The binder covered a face of a chalcone isomerase domain-containing protein from Burkholderiales where helices and strands form a patch of aromatic and leucine side chains, bordered by charged residues. The starting design was a 75-residue minibinder with two helices. Nothing here was made or assayed; all structures and binding outcomes are predictions.

Target: MAKMMDRWLSRFLRVRRMMSLVLACTAWMPQAQAADKESAGWRMNVPNGYRQAYEDEGQTLVLTPANPEQFLVRFTYHSLKDYVKERPKVGREFIEHLAGKKGLKTFAVEGNGGVAYLEPPVVSEQDGGRVQETAGGLGLDDAYVTFTVVIDEAAMSDPAVKELLRSGIQVLLGRIHSAPG

Starting binder: MLTKRELDDREDFIEYIKELFQKILDELEEEDGDTEESKKKKKKLKKRFEKLYKNLVKNYKKQYRKEQKKELEEQ

A model of the two together, with the target as the first chain:
Amino acid sequence: MAKMMDRWLSRFLRVRRMMSLVLACTAWMPQAQAADKESAGWRMNVPNGYRQAYEDEGQTLVLTPANPEQFLVRFTYHSLKDYVKERPKVGREFIEHLAGKKGLKTFAVEGNGGVAYLEPPVVSEQDGGRVQETAGGLGLDDAYVTFTVVIDEAAMSDPAVKELLRSGIQVLLGRIHSAPG
Amino acid sequence: MLTKRELDDREDFIEYIKELFQKILDELEEEDGDTEESKKKKKKLKKRFEKLYKNLVKNYKKQYRKEQKKELEEQ
């Protein structure tokens, strides 16, 4: 279990290093395609200023600001459409259940009628850097979304980064929608 | 950390939905009584829930193995 939690952190730091190496070394170096090209059954109207990568057959969207290497936000969509006939708001109900189990309050998300929670940030020291991770959940009627923000701790001193995280996450959450049908 | 948290959340959903299915079936029996129509409705719903639950567990196991494979490839 602890080994799996460190995997995302290690991956983030490796991507950060690889991007620096690529900028320094290569105009032509082929990059293995690490992500799907589109979302599967959902979408986010991503604001300008983010690079996008889809993973896990379109269930996961990774966002990195255009000024790269400051932070990463990862969203994973879980369709609950198979359950809405019996429980029309199952995604919201589940996220409220998770938040309650974790001792957290939920907040309303404007734009899509969802509810969400944020966990307290966790700081860890990994291969050449301290990072802060903030996880959370979003509940829609017919889905839930898990997400994590990973940020270099040094970047948290930047007021622009703090503001992006504080209000930007709520905006991003409101731009997530289930696809029709 | 995303992997562990995501797996934990999926495990929580599996437990949550199992309890929800049982609650729905209990509520149906309490309200509709013991008619032949009620028995057919409950049986059909139970089969649907069993299929959904089996698929949910199957998909969880697939994702778990996929994450283990990714971890090994990153070594």

Each variant was compared with the reference, the best design up to that point.

## Variant 1: L2D/K4L/R10Y/F13E

The binder received L2D/K4L/R10Y/F13E, and predicted binding declined sharply. No reliable pose emerged. In the reference, L2 had no stable contact, K4 lay against target M1, R10 against target H78, and F13 among target L80, Y83, F94 and Y144. Putting a carboxylate in that hydrophobic pocket was a likely cause, though the mutations were not separated.

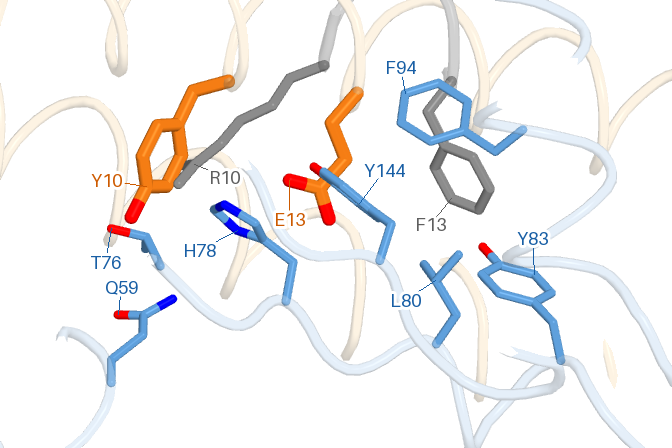
Binder F13E and R10Y near target H78, L80, Y83, F94 and Y144, with old side chains gray, new ones orange and target residues blue. Each close-up shows one of several predicted models, with close polar atoms joined by dashes; the discussion ignores those that don't recur across predictions.

## Variant 2: D12E/F13Q

Bearing D12E/F13Q, the binder was predicted to bind far less strongly, again without a dependable pose. D12 had rested against target F94 and L98 and formed a salt bridge with target K101. Glutamate kept that charge, whereas glutamine replaced the pocket-filling ring with a polar amide, making F13Q the stronger suspect.

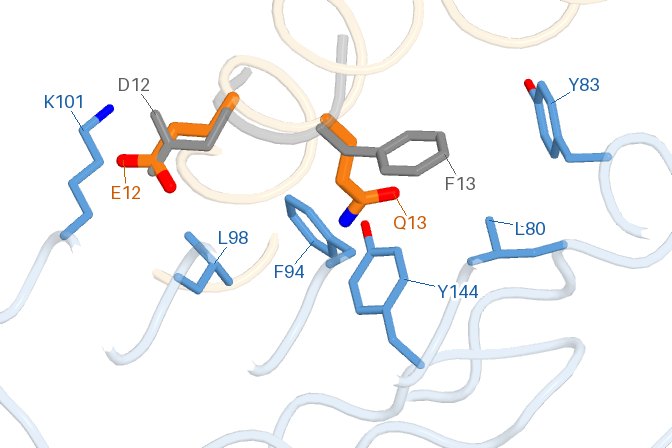
Binder D12E/F13Q laid onto the reference pose, with target L80, Y83, F94, L98, K101 and Y144.

## Variant 3: F49R

The F49R variant looked like a much worse binder in the model. F49, on the second helix, had leaned on target E86. Arginine could in principle have paired with that acid, but found no lasting partner, and the pose moved. New contacts from binder E6 to target T146 and binder D9 to target K102 did not compensate. The ring may have helped seat the helix.

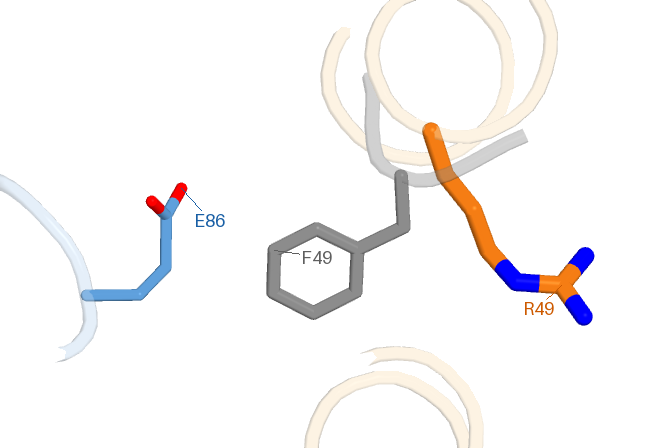
Binder F49R beside target E86.

## Variant 4: E6Q/Q68I

Against the reference, E6Q/Q68I was predicted to bind more weakly. On the first helix, Q6 kept the hydrogen bond to target T76 and added one to target T146, while position 68 stayed out of contact. The binder shifted, however, and its R10 left target H78. The extra hydrogen bond brought no net benefit, and neither mutation could be blamed individually.

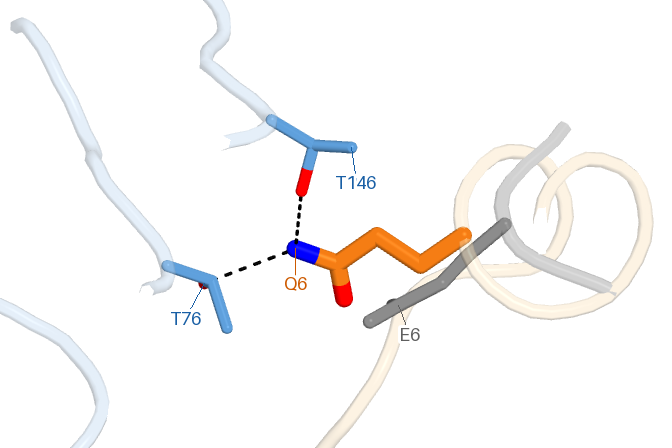
Binder E6Q with target T76 and T146, the old binder laid onto the new pose.

## Variant 5: R5S

R5S was introduced, and predicted binding was essentially unchanged. Serine gave up the arginine's salt bridge to target E119 and its contact with target A135. In the altered pose, binder D9 paired with target K102 and binder D12 settled against target K101, though other contacts lapsed. The E119 bridge appeared dispensable, perhaps because these gains offset it.

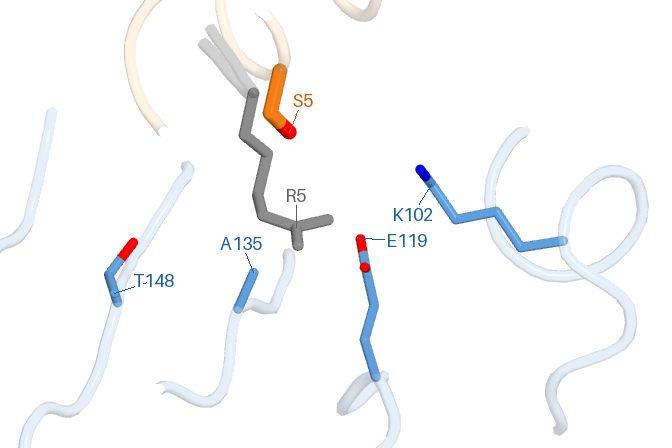
Binder R5S with target K102, E119, A135 and T148.

## Variant 6: L56F/E74H

With L56F/E74H, the binder was expected to hold the target less strongly. On the second helix, F56 only grazed target Y83, as leucine had. E74 lost its salt bridge to target R7, and the histidine lay against target L21 in a displaced pose. Removing an acid from beside target arginines may have contributed.

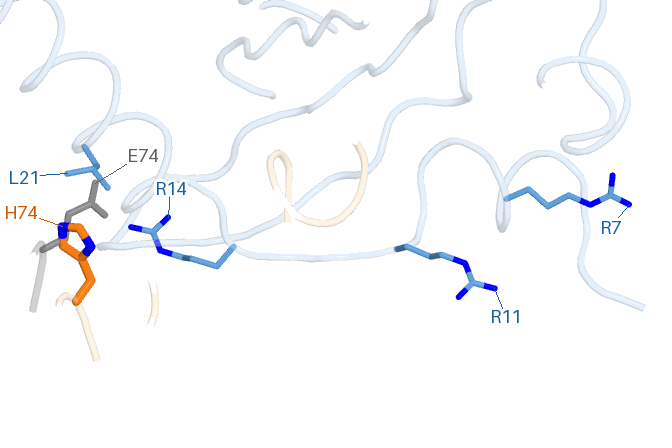
Binder E74H with target R7, R11, R14 and L21.

## Variant 7: D12E/D34N

The D12E/D34N variant was modelled as a better binder and became the reference. E12 retained the contacts with target F94 and L98 and the bridge to target K101. It also lay along that lysine and hydrogen-bonded to target H97, plausibly thanks to its extra methylene. Loop position 34 stayed away from the target, so D12E was the likelier contributor, although it was not tested alone. This also pointed further toward F13Q as the problem in variant 2.

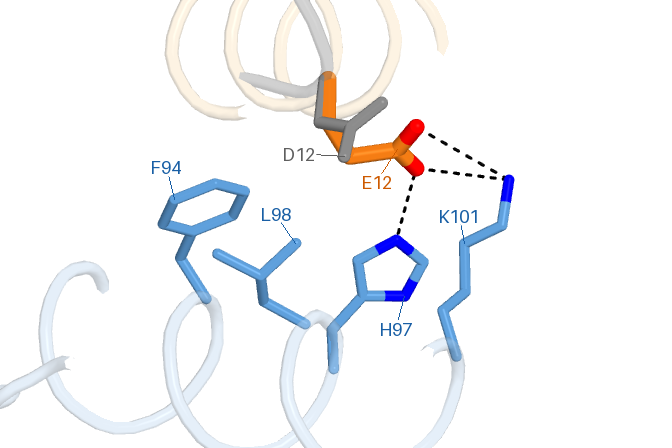
Binder D12E with target F94, H97, L98 and K101.

## Variant 8: L56R/K66R

Set beside the new reference, L56R/K66R bound more weakly in the prediction. R56 turned a marginal contact into hydrogen bonds with target Y83 and the backbone of target S79. R66 lost the lysine's slight contact with target D56, and the pose changed. The new bonds may not have repaid the cost of accommodating a long, charged side chain.

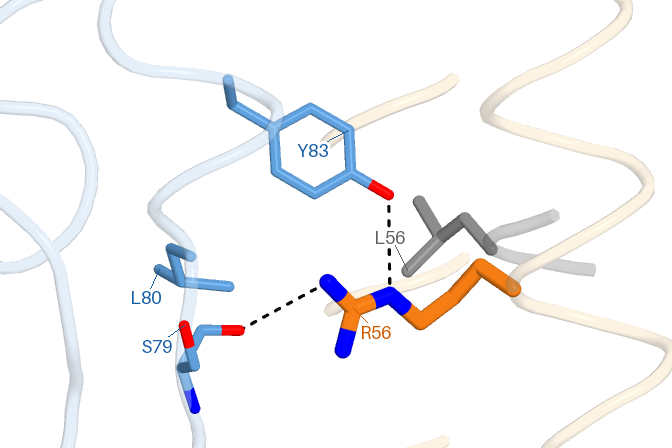
Binder L56R with target S79, L80 and Y83.

## Variant 9: E6D/L52Y

The next mutations were E6D/L52Y, and computed binding declined. E6 had only brushed target T76 and T146 in this reference; D6 bridged to target R74 and hydrogen-bonded to T146. Y52 stayed against target Y83 and bonded to the backbone of target D82, which binder R48 released. Binder R10 also left target H78, and binder F13 left target Y144. The new polar contacts seemed to come at the expense of existing ones.

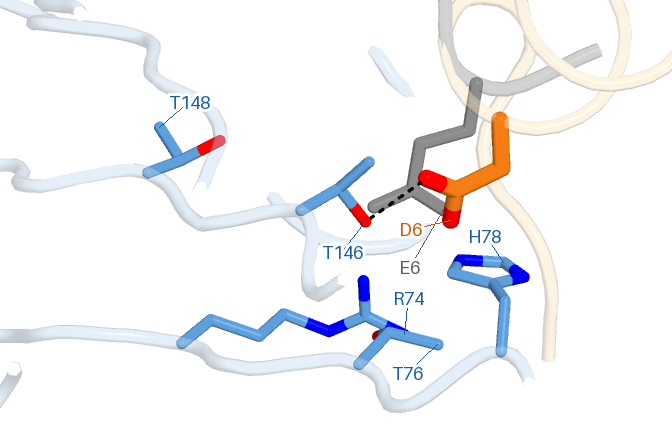
Binder E6D with target R74, T76, H78, T146 and T148.

## Variant 10: F13Y

Carrying F13Y alone, the binder was predicted to bind much less strongly. Tyrosine still touched target L80, F94 and Y144 but lost target Y83, and the resulting pose brought binder K23 close to the like-charged target R87. A single hydroxyl was enough, suggesting that the pocket had little tolerance for added polarity or bulk.

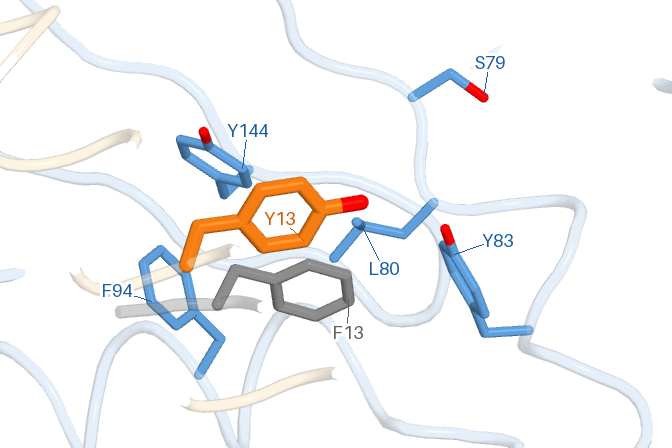
Binder F13Y with target S79, L80, Y83, F94 and Y144.

## Variant 11: E11K

The E11K variant appeared to be a better binder computationally and replaced the reference. Neither side chain at this first-helix position engaged the target persistently, and binder R10 and F13 lost their packing with target H78 and Y144, respectively. The contacts did not explain the gain.

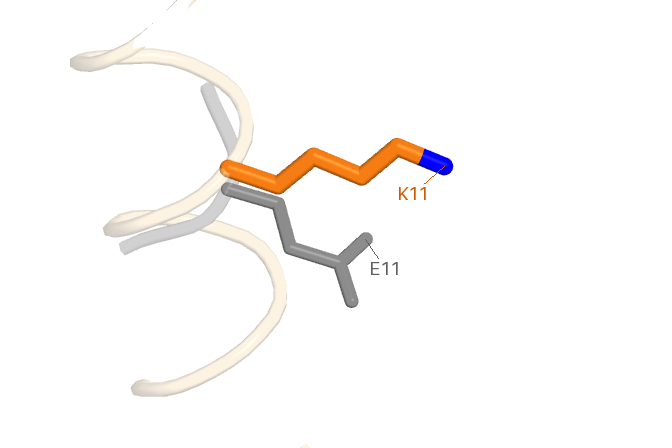
Binder E11K, with no target residue near enough to draw.

## Variant 12: T3L/R5I/F49L/E67F

Compared with that reference, T3L/R5I/F49L/E67F gave far weaker predicted binding. L3 lost the threonine's contact with target D6. I5 stayed on target A135 but could not reproduce the arginine's hydrogen bonds to the backbone of target G136 and F147. L49 scarcely reached target E86, and F67 gave up a salt bridge to target R7. Any of these could have mattered, though the loss at position 49 echoed F49R.

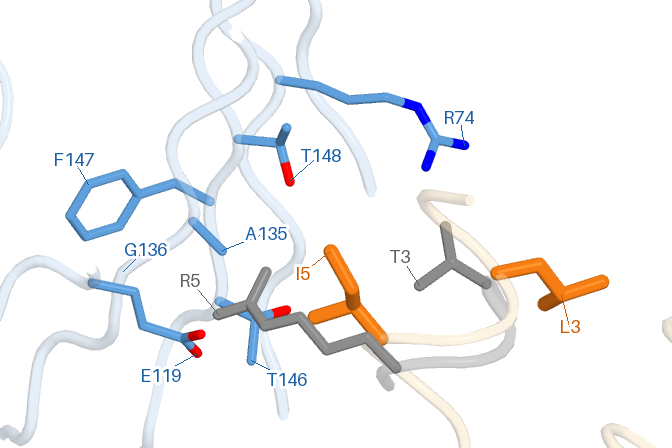
Binder R5I and T3L with target R74, E119, A135, G136, T146, F147 and T148.

## Variant 13: M1N/R5Y/Y16V/E71S

M1N/R5Y/Y16V/E71S was applied, and predicted binding fell steeply, leaving no trustworthy pose. M1 had lightly touched target D56 and R74, and E71 target R7. R5 had already proved replaceable by serine, though tyrosine is much bulkier. Y16 had covered target F94 and H97, so shrinking it to valine, which also favors helices less, was a plausible but unisolated cause.

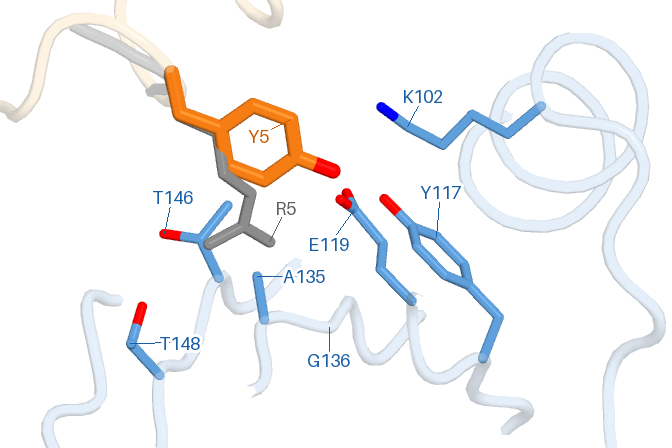
Binder R5Y laid onto the reference pose, with target K102, Y117, E119, A135, G136, T146 and T148.

## Variant 14: M1G/R5I/R10F/E67F

With M1G/R5I/R10F/E67F, the binder was predicted to bind more strongly, and this became the reference. The backbone of G1 hydrogen-bonded to target D56 and R74, which methionine had only skimmed. I5 exchanged the arginine's hydrogen bonds for nonpolar contact with target M4 while keeping A135. F10 lost a hydrogen bond to target H78 and just reached target Y144. F67 lay against target R7 in place of a salt bridge. The gain came despite binder D9 approaching the like-charged target E119.

No single mutation could take the credit. R5I and E67F had also appeared in variant 12, so their effect depended on context, or T3L or F49L had caused that decline.

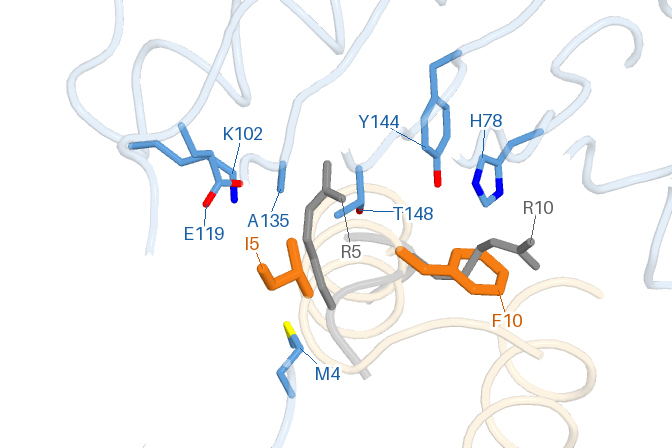
Binder R5I and R10F with target M4, H78, K102, E119, A135, Y144 and T148.

## Variant 15: F67Y

The F67Y variant looked neither better nor worse in predicted binding, so the reference was kept. Tyrosine lost the contact with target R7, and binder I5 parted from target M4. Neither contact seemed essential.

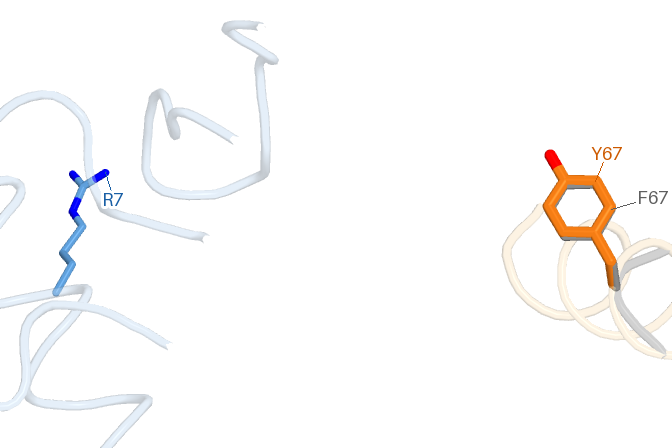
Binder F67Y beside target R7.

## The final design

Variant 14 was the best overall, with a confidently modelled interface and far better predicted binding than the start. It carried M1G/R5I/R10F/E11K/D12E/D34N/E67F.

Final binder: GLTKIELDDFKEFIEYIKELFQKILDELEEEDGNTEESKKKKKKLKKRFEKLYKNLVKNYKKQYRKFQKKELEEQ

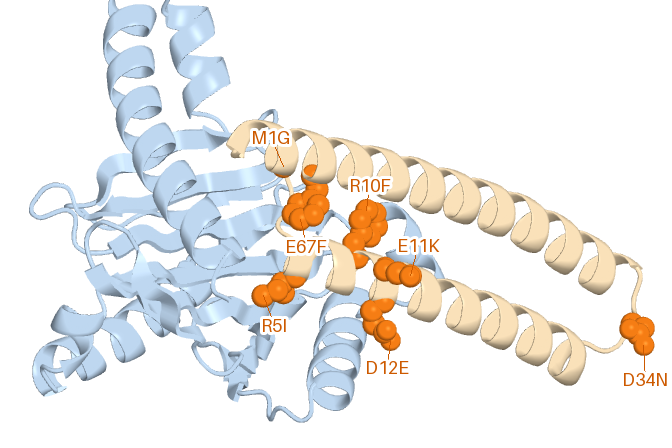
The final complex, with the target pale blue, the binder pale orange and side chains that differ from the start as orange spheres.

## What this target wants

The predictions favored a hydrophobic center, above all phenylalanine at binder position 13 among target L80, Y83 and F94. Around it, the best design kept Y16 against target F94 and H97, and I17, F21 and L52 against target Y83. On the second helix, they favored F49 beside target E86, with binder R48 supplying the salt bridge.

At the rim, the favored design placed acids near target bases: E12 reaching H97 and K101, D9 near K102, and E6 near R74. It also had glycine at position 1 and lysine at 11, the latter for unclear reasons. Positions 5 and 67 were more permissive.

The predictions argued against polar groups at position 13, even a tyrosine hydroxyl, and against arginine at 49. Less certainly, they disfavored smaller side chains at 16 and 49 and bulkier ones at 52 and 56. Added hydrogen bonds did not by themselves signal better predicted binding, particularly when the pose moved.